# Tuning a helical minibinder against magnesium-dependent phosphatase-1

The target, magnesium-dependent phosphatase-1 from Tuberaceae: MDPPKTLTDTHPLPKLIIFDLDFTLWPYWIDTHAIPPLRLPPPPPPPPPPPSSPLPTLLDATNTPLPLYPATLPLLAHLASASGVRLAVASRTHTPALALQALDLYNVRQYFDYLEIYPGSKTRHMHRLREKSGVEFRDMLFFDDERRNRDVCGLGVWFVLVGERGVGGGLFDRGVRGWRGGVGVAGAEEGKEVVEVVEVGLI

The starting 74-residue binder: NEEYEKVFDALFEAVYENPTEDLLDAIKDIYKDLKELVKDADSDDDAEELEEFADYVEDVIRYAKRRIEKAKQQ

Backbone model:
């Protein structure tokens, strides 16, 4: 996957980029579809990948594959390399420990500066992220697959609805360009209406 | 608060142990009753607290639906 264009176009980025987990980074509900314990897949034939390489798929106790969306790993790797951007998880899963274990086993937990994983309204997650990061709500861009979580827009957080294919470079760029237009900085998408504090470019 | 969290945890545990349509319907009735209590709340603070609890119960409903669907596939 080529880097998202908004990471290379030298225009402003949101200070905090926040991802849901279920049906955003991976196409399953961790509290429903995964039966603990989670396991690493069998090692590949030689030559093996480097030991710290992120893994695209895990297994659960019944050998059910638990894949990431195809763009999850390359997107996170590009974002982790970007300067001036911090990353967070905001998830309302009922199995927080299992979600954390999955992030560890995928070897992607280190990409995130903040992990807010517990049930309840995502406005609670956003308040805690502001407290921990010092980033103002207007500088937060949040990707989530569930429309009900757009209540965070009432705080001033920018919301991007994630579709059935999960995260991807195109969706990420649309989100960033919408945010740029909304806050009034360079690099917004020309010819499109700017959507403030509401769902970015999705109908 | 702590009282609502105990009820919330008990509802999730009940769904985990017994993911049935009858339990889902009972939880939906709880949700409906909570939304009516929000309308009748004595203060804005009380309404906000009840709405927060209704949001938790809605999460239990969504979870119950997923658990019931999963149980049918086994």
């Amino acid at each position: 996957m080529d880097p998202p264009k908004t990471l290379t176009d030298t225009h402003p980025l949101p200070k905090l980029i926040i991802f849901d987990l279920d049906f955003t980074l991976w196409p399953y509900w961790i509290d429903t579809h995964a039966i603990p314990p989670l396991r690493l897949p069998p090692p590949p034939p030689p030559p093996p990948p480097p030991p710290s390489s992120p893994l695209p798929t895990l297994l659960d106790a019944t050998n059910t594959p638990l894949p990431l969306y195809p763009a999850t790993l390359p997107l996170l790797a590009h974002l982790a390399s970007a300067s001036g951007v911090r990353l967070a998880v905001a998830s309302r899963t009922h199995t927080p420990a299992l979600a954390l274990q999955a992030l560890d086993l995928y070897n992607v937990r280190q990409y995130f500066d903040y992990l807010e994983i517990y049930p309840g309204s995502k406005t609670r997650h956003m308040h805690r992220l502001r407290e921990k990061s010092g980033v103002e709500f207007r500088d937060m861009l949040f990707f989530d697959d569930e429309r009900r979580n757009r209540d965070v827009c009432g705080l001033g957080v920018w919301f991007v609805l994630v579709g059935e294919r999960g995260v991807g470079g195109g969706l990420f760029d649309r989100g960033v360009r919408g945010w740029r237009g909304g806050v009034g900085v360079a690099g917004a998408e020309e010819g499109k209406e700017v959507v403030e504090v509401v769902e970015v470019g999705l109908i | 608060n702590e009282e609502y969290e105990k009820v919330f945890d008990a509802l999730f545990e009940a769904v985990y142990e017994n993911p049935t349509e009858d339990l889902l319907d009972a939880i939906k009735d709880i949700y409906k009753d909570l939304k009516e209590l929000v309308k009748d709340a004595d203060s804005d603070d009380d309404a906000e607290e009840l709405e927060e609890f209704a949001d938790y119960v809605e999460d239990v409903i969504r979870y119950a639906k997923r658990r019931i669907e999963k149980a049918k596939q086994q």

The target site is mostly loops. Trp29, His94 and Pro119 offer rings to lean against, Asp31 and Glu146 bring negative charge, and Arg92 joins the helical Arg124 and Arg148 in supplying positive charge. The binder approaches mainly with helix 3, supported by Phe8 and Phe12 on helix 1.

All structures and binding effects here are computed predictions, not measurements. Each variant is made from, and compared with, the best design so far, called the reference.

## 1. What does Y63S do?

The binder's Tyr63, on helix 3, rests against target Asp31 and His94.

Result: The variant is inferior by the score, and its placement is uncertain. Serine is probably too small to replace the ring's contacts.

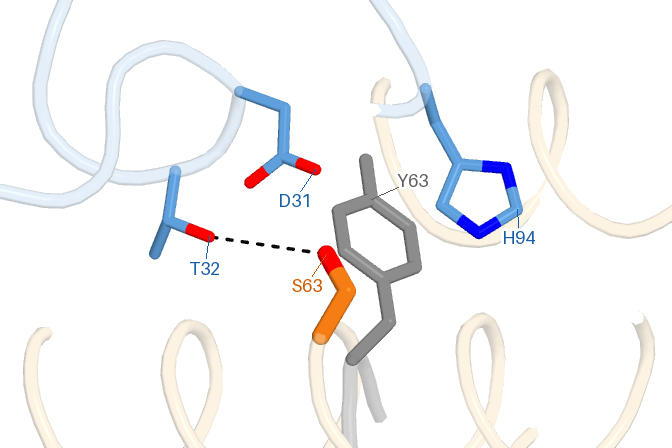
Y63S near target Asp31, Thr32 and His94, with the old side chain gray, the new orange and target residues blue. Here and below, any dashes link polar atoms that lie close in one sampled model; a bond that most other predictions lack is treated as absent in the text.

## 2. How does Y56H fare?

Also on helix 3, Tyr56 lies against target Pro119 and Gly120 and hydrogen-bonds to Arg124.

Result: Histidine is inferior by the score, with no reliable binding geometry. Its smaller, more polar ring may fit this patch poorly.

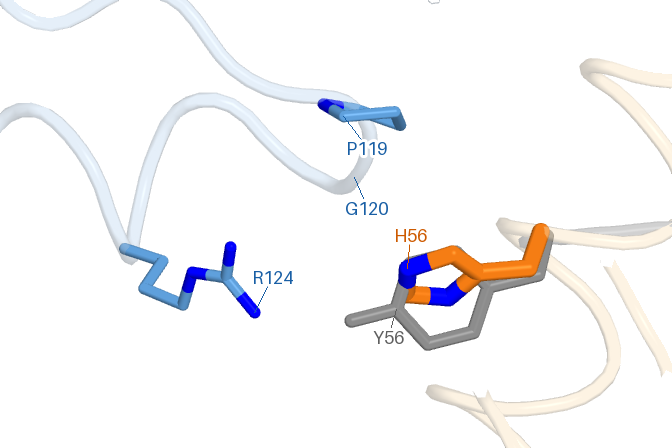
Y56H beside target Pro119, Gly120 and Arg124.

## 3. Does R67Q matter?

The binder's Arg67 only grazes target Thr32, and glutamine removes its charge.

Result: By the score, this is inferior, and the binder cannot be placed with confidence. So faint an original contact does not explain the loss.

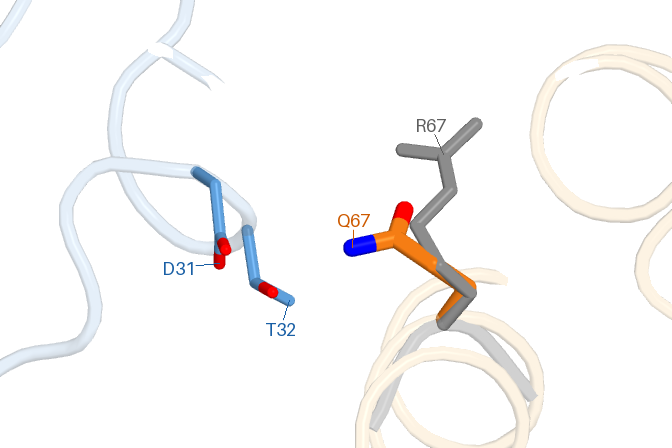
R67Q, overlaid on the reference pose, near target Asp31 and Thr32.

## 4. What about D55E?

The binder's Asp55 brushes target Arg92 and Ser121. Glutamate keeps the charge and adds one carbon.

Result: The longer acid is inferior by the score and leaves the pose in doubt. The contacts offer no clear reason.

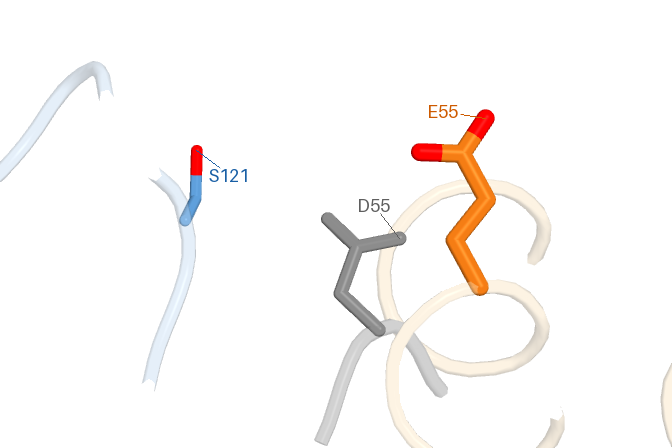
D55E beside target Ser121.

## 5. How does Y56D compare?

This mutation puts a short acid where the binder's Tyr56 meets target Pro119, Gly120 and Arg124.

Result: Aspartate is inferior by the score, with no dependable pose. Despite the nearby arginine, a charged group may be costly to strip of water beside proline.

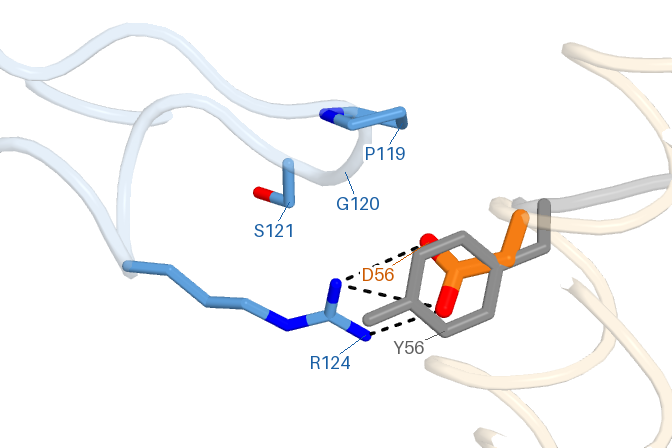
Y56D among target Pro119, Gly120, Ser121 and Arg124.

## 6. What happens with R62A?

Arg62, on binder helix 3, forms a salt bridge with target Glu146 but also presses against the like-charged Arg148.

Result: The two designs are about level by the score, so the reference stays. Ala62 only skims target Arg148. Losing an attraction and a repulsion together may roughly cancel out.

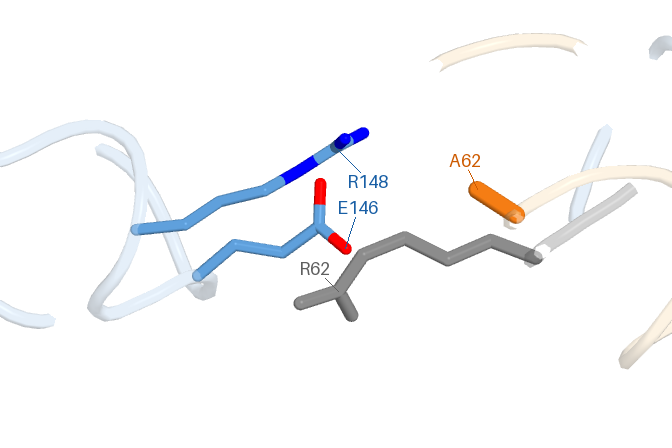
R62A near target Glu146 and Arg148.

## 7. What does D59W change?

The binder's Asp59 forms salt bridges with target Arg92 and Arg148. Tryptophan substitutes a large, neutral ring system.

Result: The variant is inferior by the score, and its docking is unresolved. Lost charge pairing and added bulk are both plausible causes.

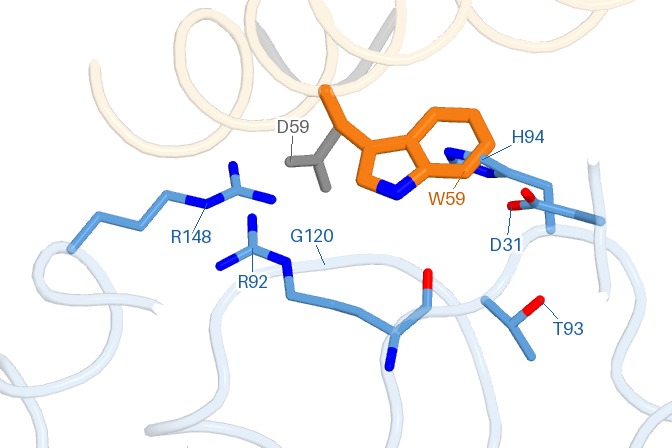
D59W, overlaid on the reference pose, with target residues including Arg92, His94 and Arg148.

## 8. How does F8L fare?

On binder helix 1, Phe8 leans on target Pro119. Leucine is smaller but still hydrophobic.

Result: Superior by the score, this variant becomes the reference, and Leu8 is carried forward. It makes no consistent target contact, so the contacts do not explain the gain.

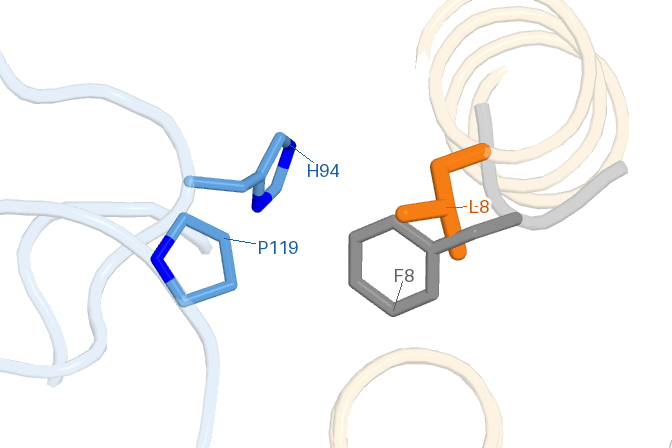
F8L near target His94 and Pro119.

## 9. What about K70H?

Near the end of binder helix 3, Lys70 lies along target Thr32 and hydrogen-bonds to its backbone.

Result: Histidine is far inferior by the score, and no trustworthy pose emerges. Its shorter, stiffer side chain probably cannot reach the same backbone site.

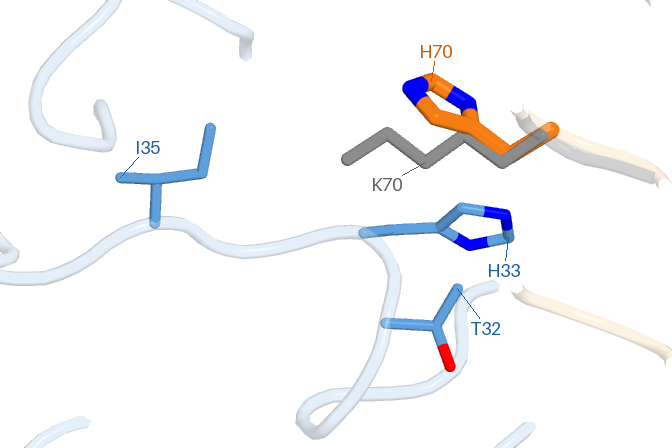
K70H, overlaid on the reference pose, near target Thr32, His33 and Ile35.

## 10. What does F12Y do?

The binder's Phe12 sits against target His94 and Pro119. Tyrosine adds a hydroxyl to its ring.

Result: The change is inferior by the score. Tyr12 keeps the His94 contact, but both it and binder Asp59 lose their packing with Pro119. Accommodating the hydroxyl may shift the binder away from that loop.

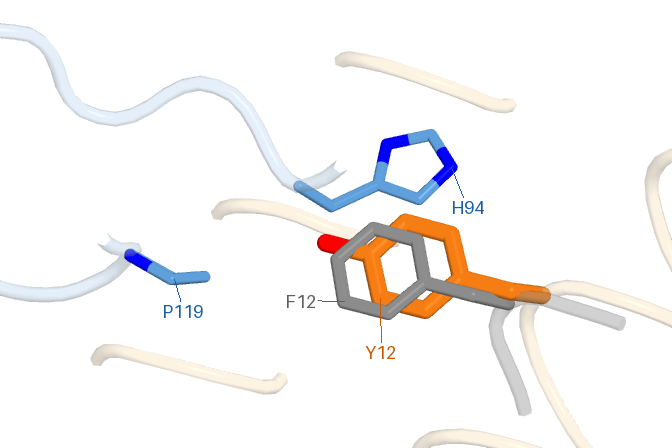
F12Y beside target His94 and Pro119.

## 11. Does E58Y matter?

Glu58, on binder helix 3, makes only glancing contact with target Arg148. Tyrosine trades its charge for an aromatic ring.

Result: By the score, the variant is far inferior, with an uncertain pose. Charges attract at a distance, so the acid may contribute more than its light contact suggests.

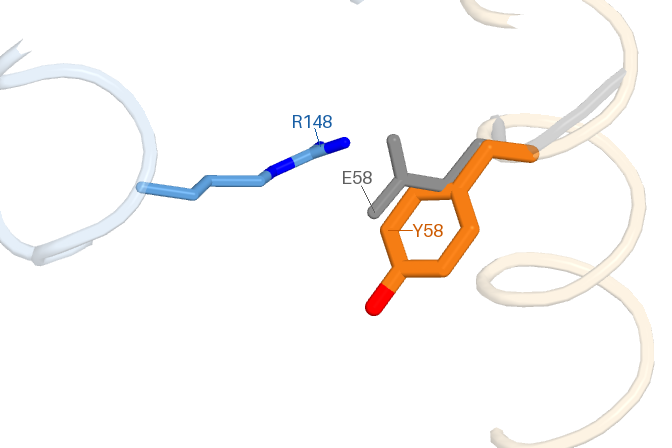
E58Y, overlaid on the reference pose, near target Arg148.

## 12. How does E58R compare?

Here the same binder glutamate, at the fringe of target Arg148, becomes positively charged.

Result: Arginine is also far inferior by the score and cannot be reliably placed. Repulsion may contribute, but both substitutions remove the negative charge, the likelier shared cause.

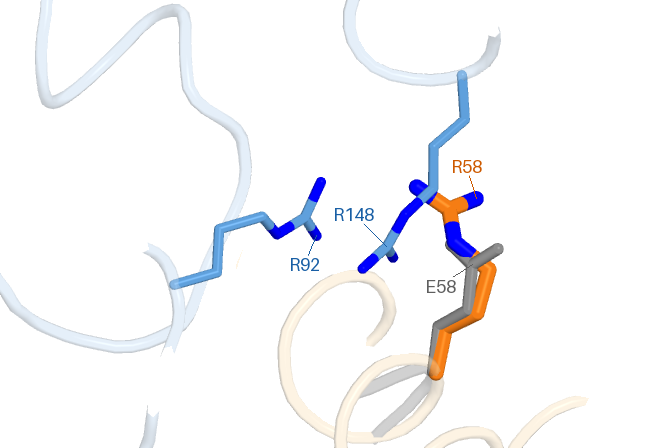
E58R, overlaid on the reference pose, near target Arg92 and Arg148.

## 13. What happens with R66E?

The binder's Arg66 nestles against target Trp29 and Thr32, hydrogen-bonds to Thr32 and forms a salt bridge with Asp31.

Result: The charge reversal proves far inferior by the score, leaving the binding mode unclear. Glutamate would be expected to repel Asp31 and cover less of Trp29.

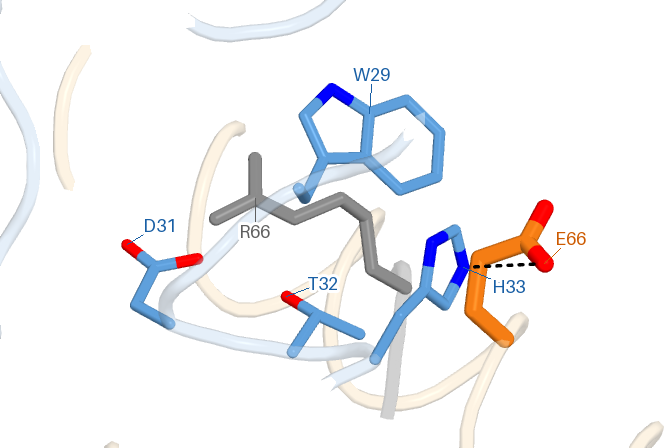
R66E among target Trp29, Asp31, Thr32 and His33.

## 14. What does F12E change?

An acid replaces the binder ring that contacts target His94 and Pro119.

Result: This variant is far inferior by the score and lacks a convincing pose. Together with F12Y, it suggests that this spot prefers a wholly nonpolar side chain.

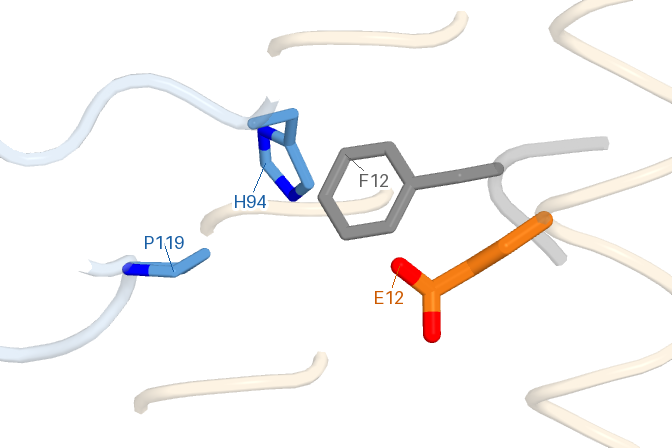
F12E beside target His94 and Pro119.

## 15. How does R62M fare?

The binder's Arg62 still pairs with target Glu146 while lying against Arg148. Methionine is also long and flexible, but neutral.

Result: The variant is superior by the score and becomes the reference, keeping Leu8. Met62 only brushes those two residues, but binder Glu58 gains a salt bridge with target Arg92, and binder Asp59 now packs against that arginine too. Removing the positive charge may free these acids to engage. Since alanine brings no gain in the starting design, side-chain length or the presence of Leu8 may also matter.

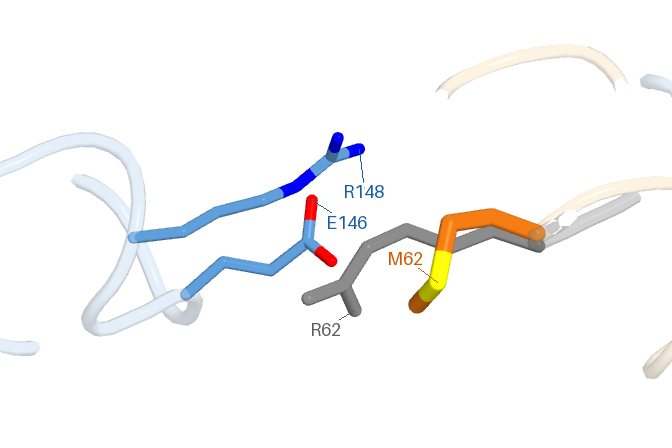
R62M near target Glu146 and Arg148.

## 16. What about Y56Q?

The binder's Tyr56 covers target Pro119 and Gly120 and hydrogen-bonds to Arg124. Glutamine offers a slimmer, neutral amide.

Result: Far superior by the score, this variant becomes the reference. Gln56 retains only the Pro119 contact, while binder Leu8 now reaches Pro119 and binder Asp55 gains a backbone hydrogen bond to target Arg92. A flexible, uncharged side chain may let the helices settle in a way that rigid rings or aspartate do not. Histidine and aspartate are tested only in the starting design, however, so the comparison is imperfect.

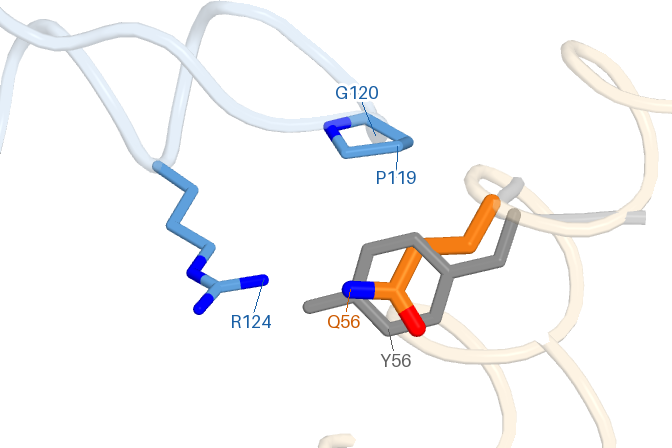
Y56Q beside target Pro119, Gly120 and Arg124.

## What this target wants

The best design overall carries F8L, Y56Q and R62M, is far superior to the start by the score, and has a confidently predicted interface.

Its sequence: NEEYEKVLDALFEAVYENPTEDLLDAIKDIYKDLKELVKDADSDDDAEELEEFADQVEDVIMYAKRRIEKAKQQ

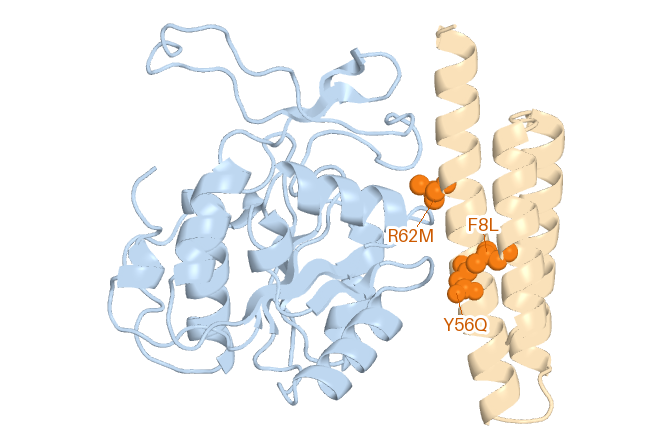
The final complex, with the target pale blue, the binder pale orange and side chains that differ from the start as orange spheres.

The predictions favor acids on binder helix 3 facing the target's arginines. Glu58 and Asp59 each pair with target Arg92 and Arg148, while binder Glu52, untested here, pairs with target Arg124. The binder's short Asp55 fits against target Gly120 and Ser121.

Farther along that helix, they favor Tyr63 against target Asp31 and His94, and long, positive side chains at binder positions 66, 67 and 70, near target Thr32. Around target Pro119, the preferred binder combination is nonpolar Leu8 and Phe12 with neutral, flexible Gln56. At binder position 62, methionine is preferred to arginine, even at the cost of a salt bridge.

For predicted binding, avoid removing the binder's acids at 58 and 59, lengthening Asp55, reversing the charge at 66, shortening the side chains at 63, 67 or 70, adding polarity at 12, or placing histidine or aspartate at 56.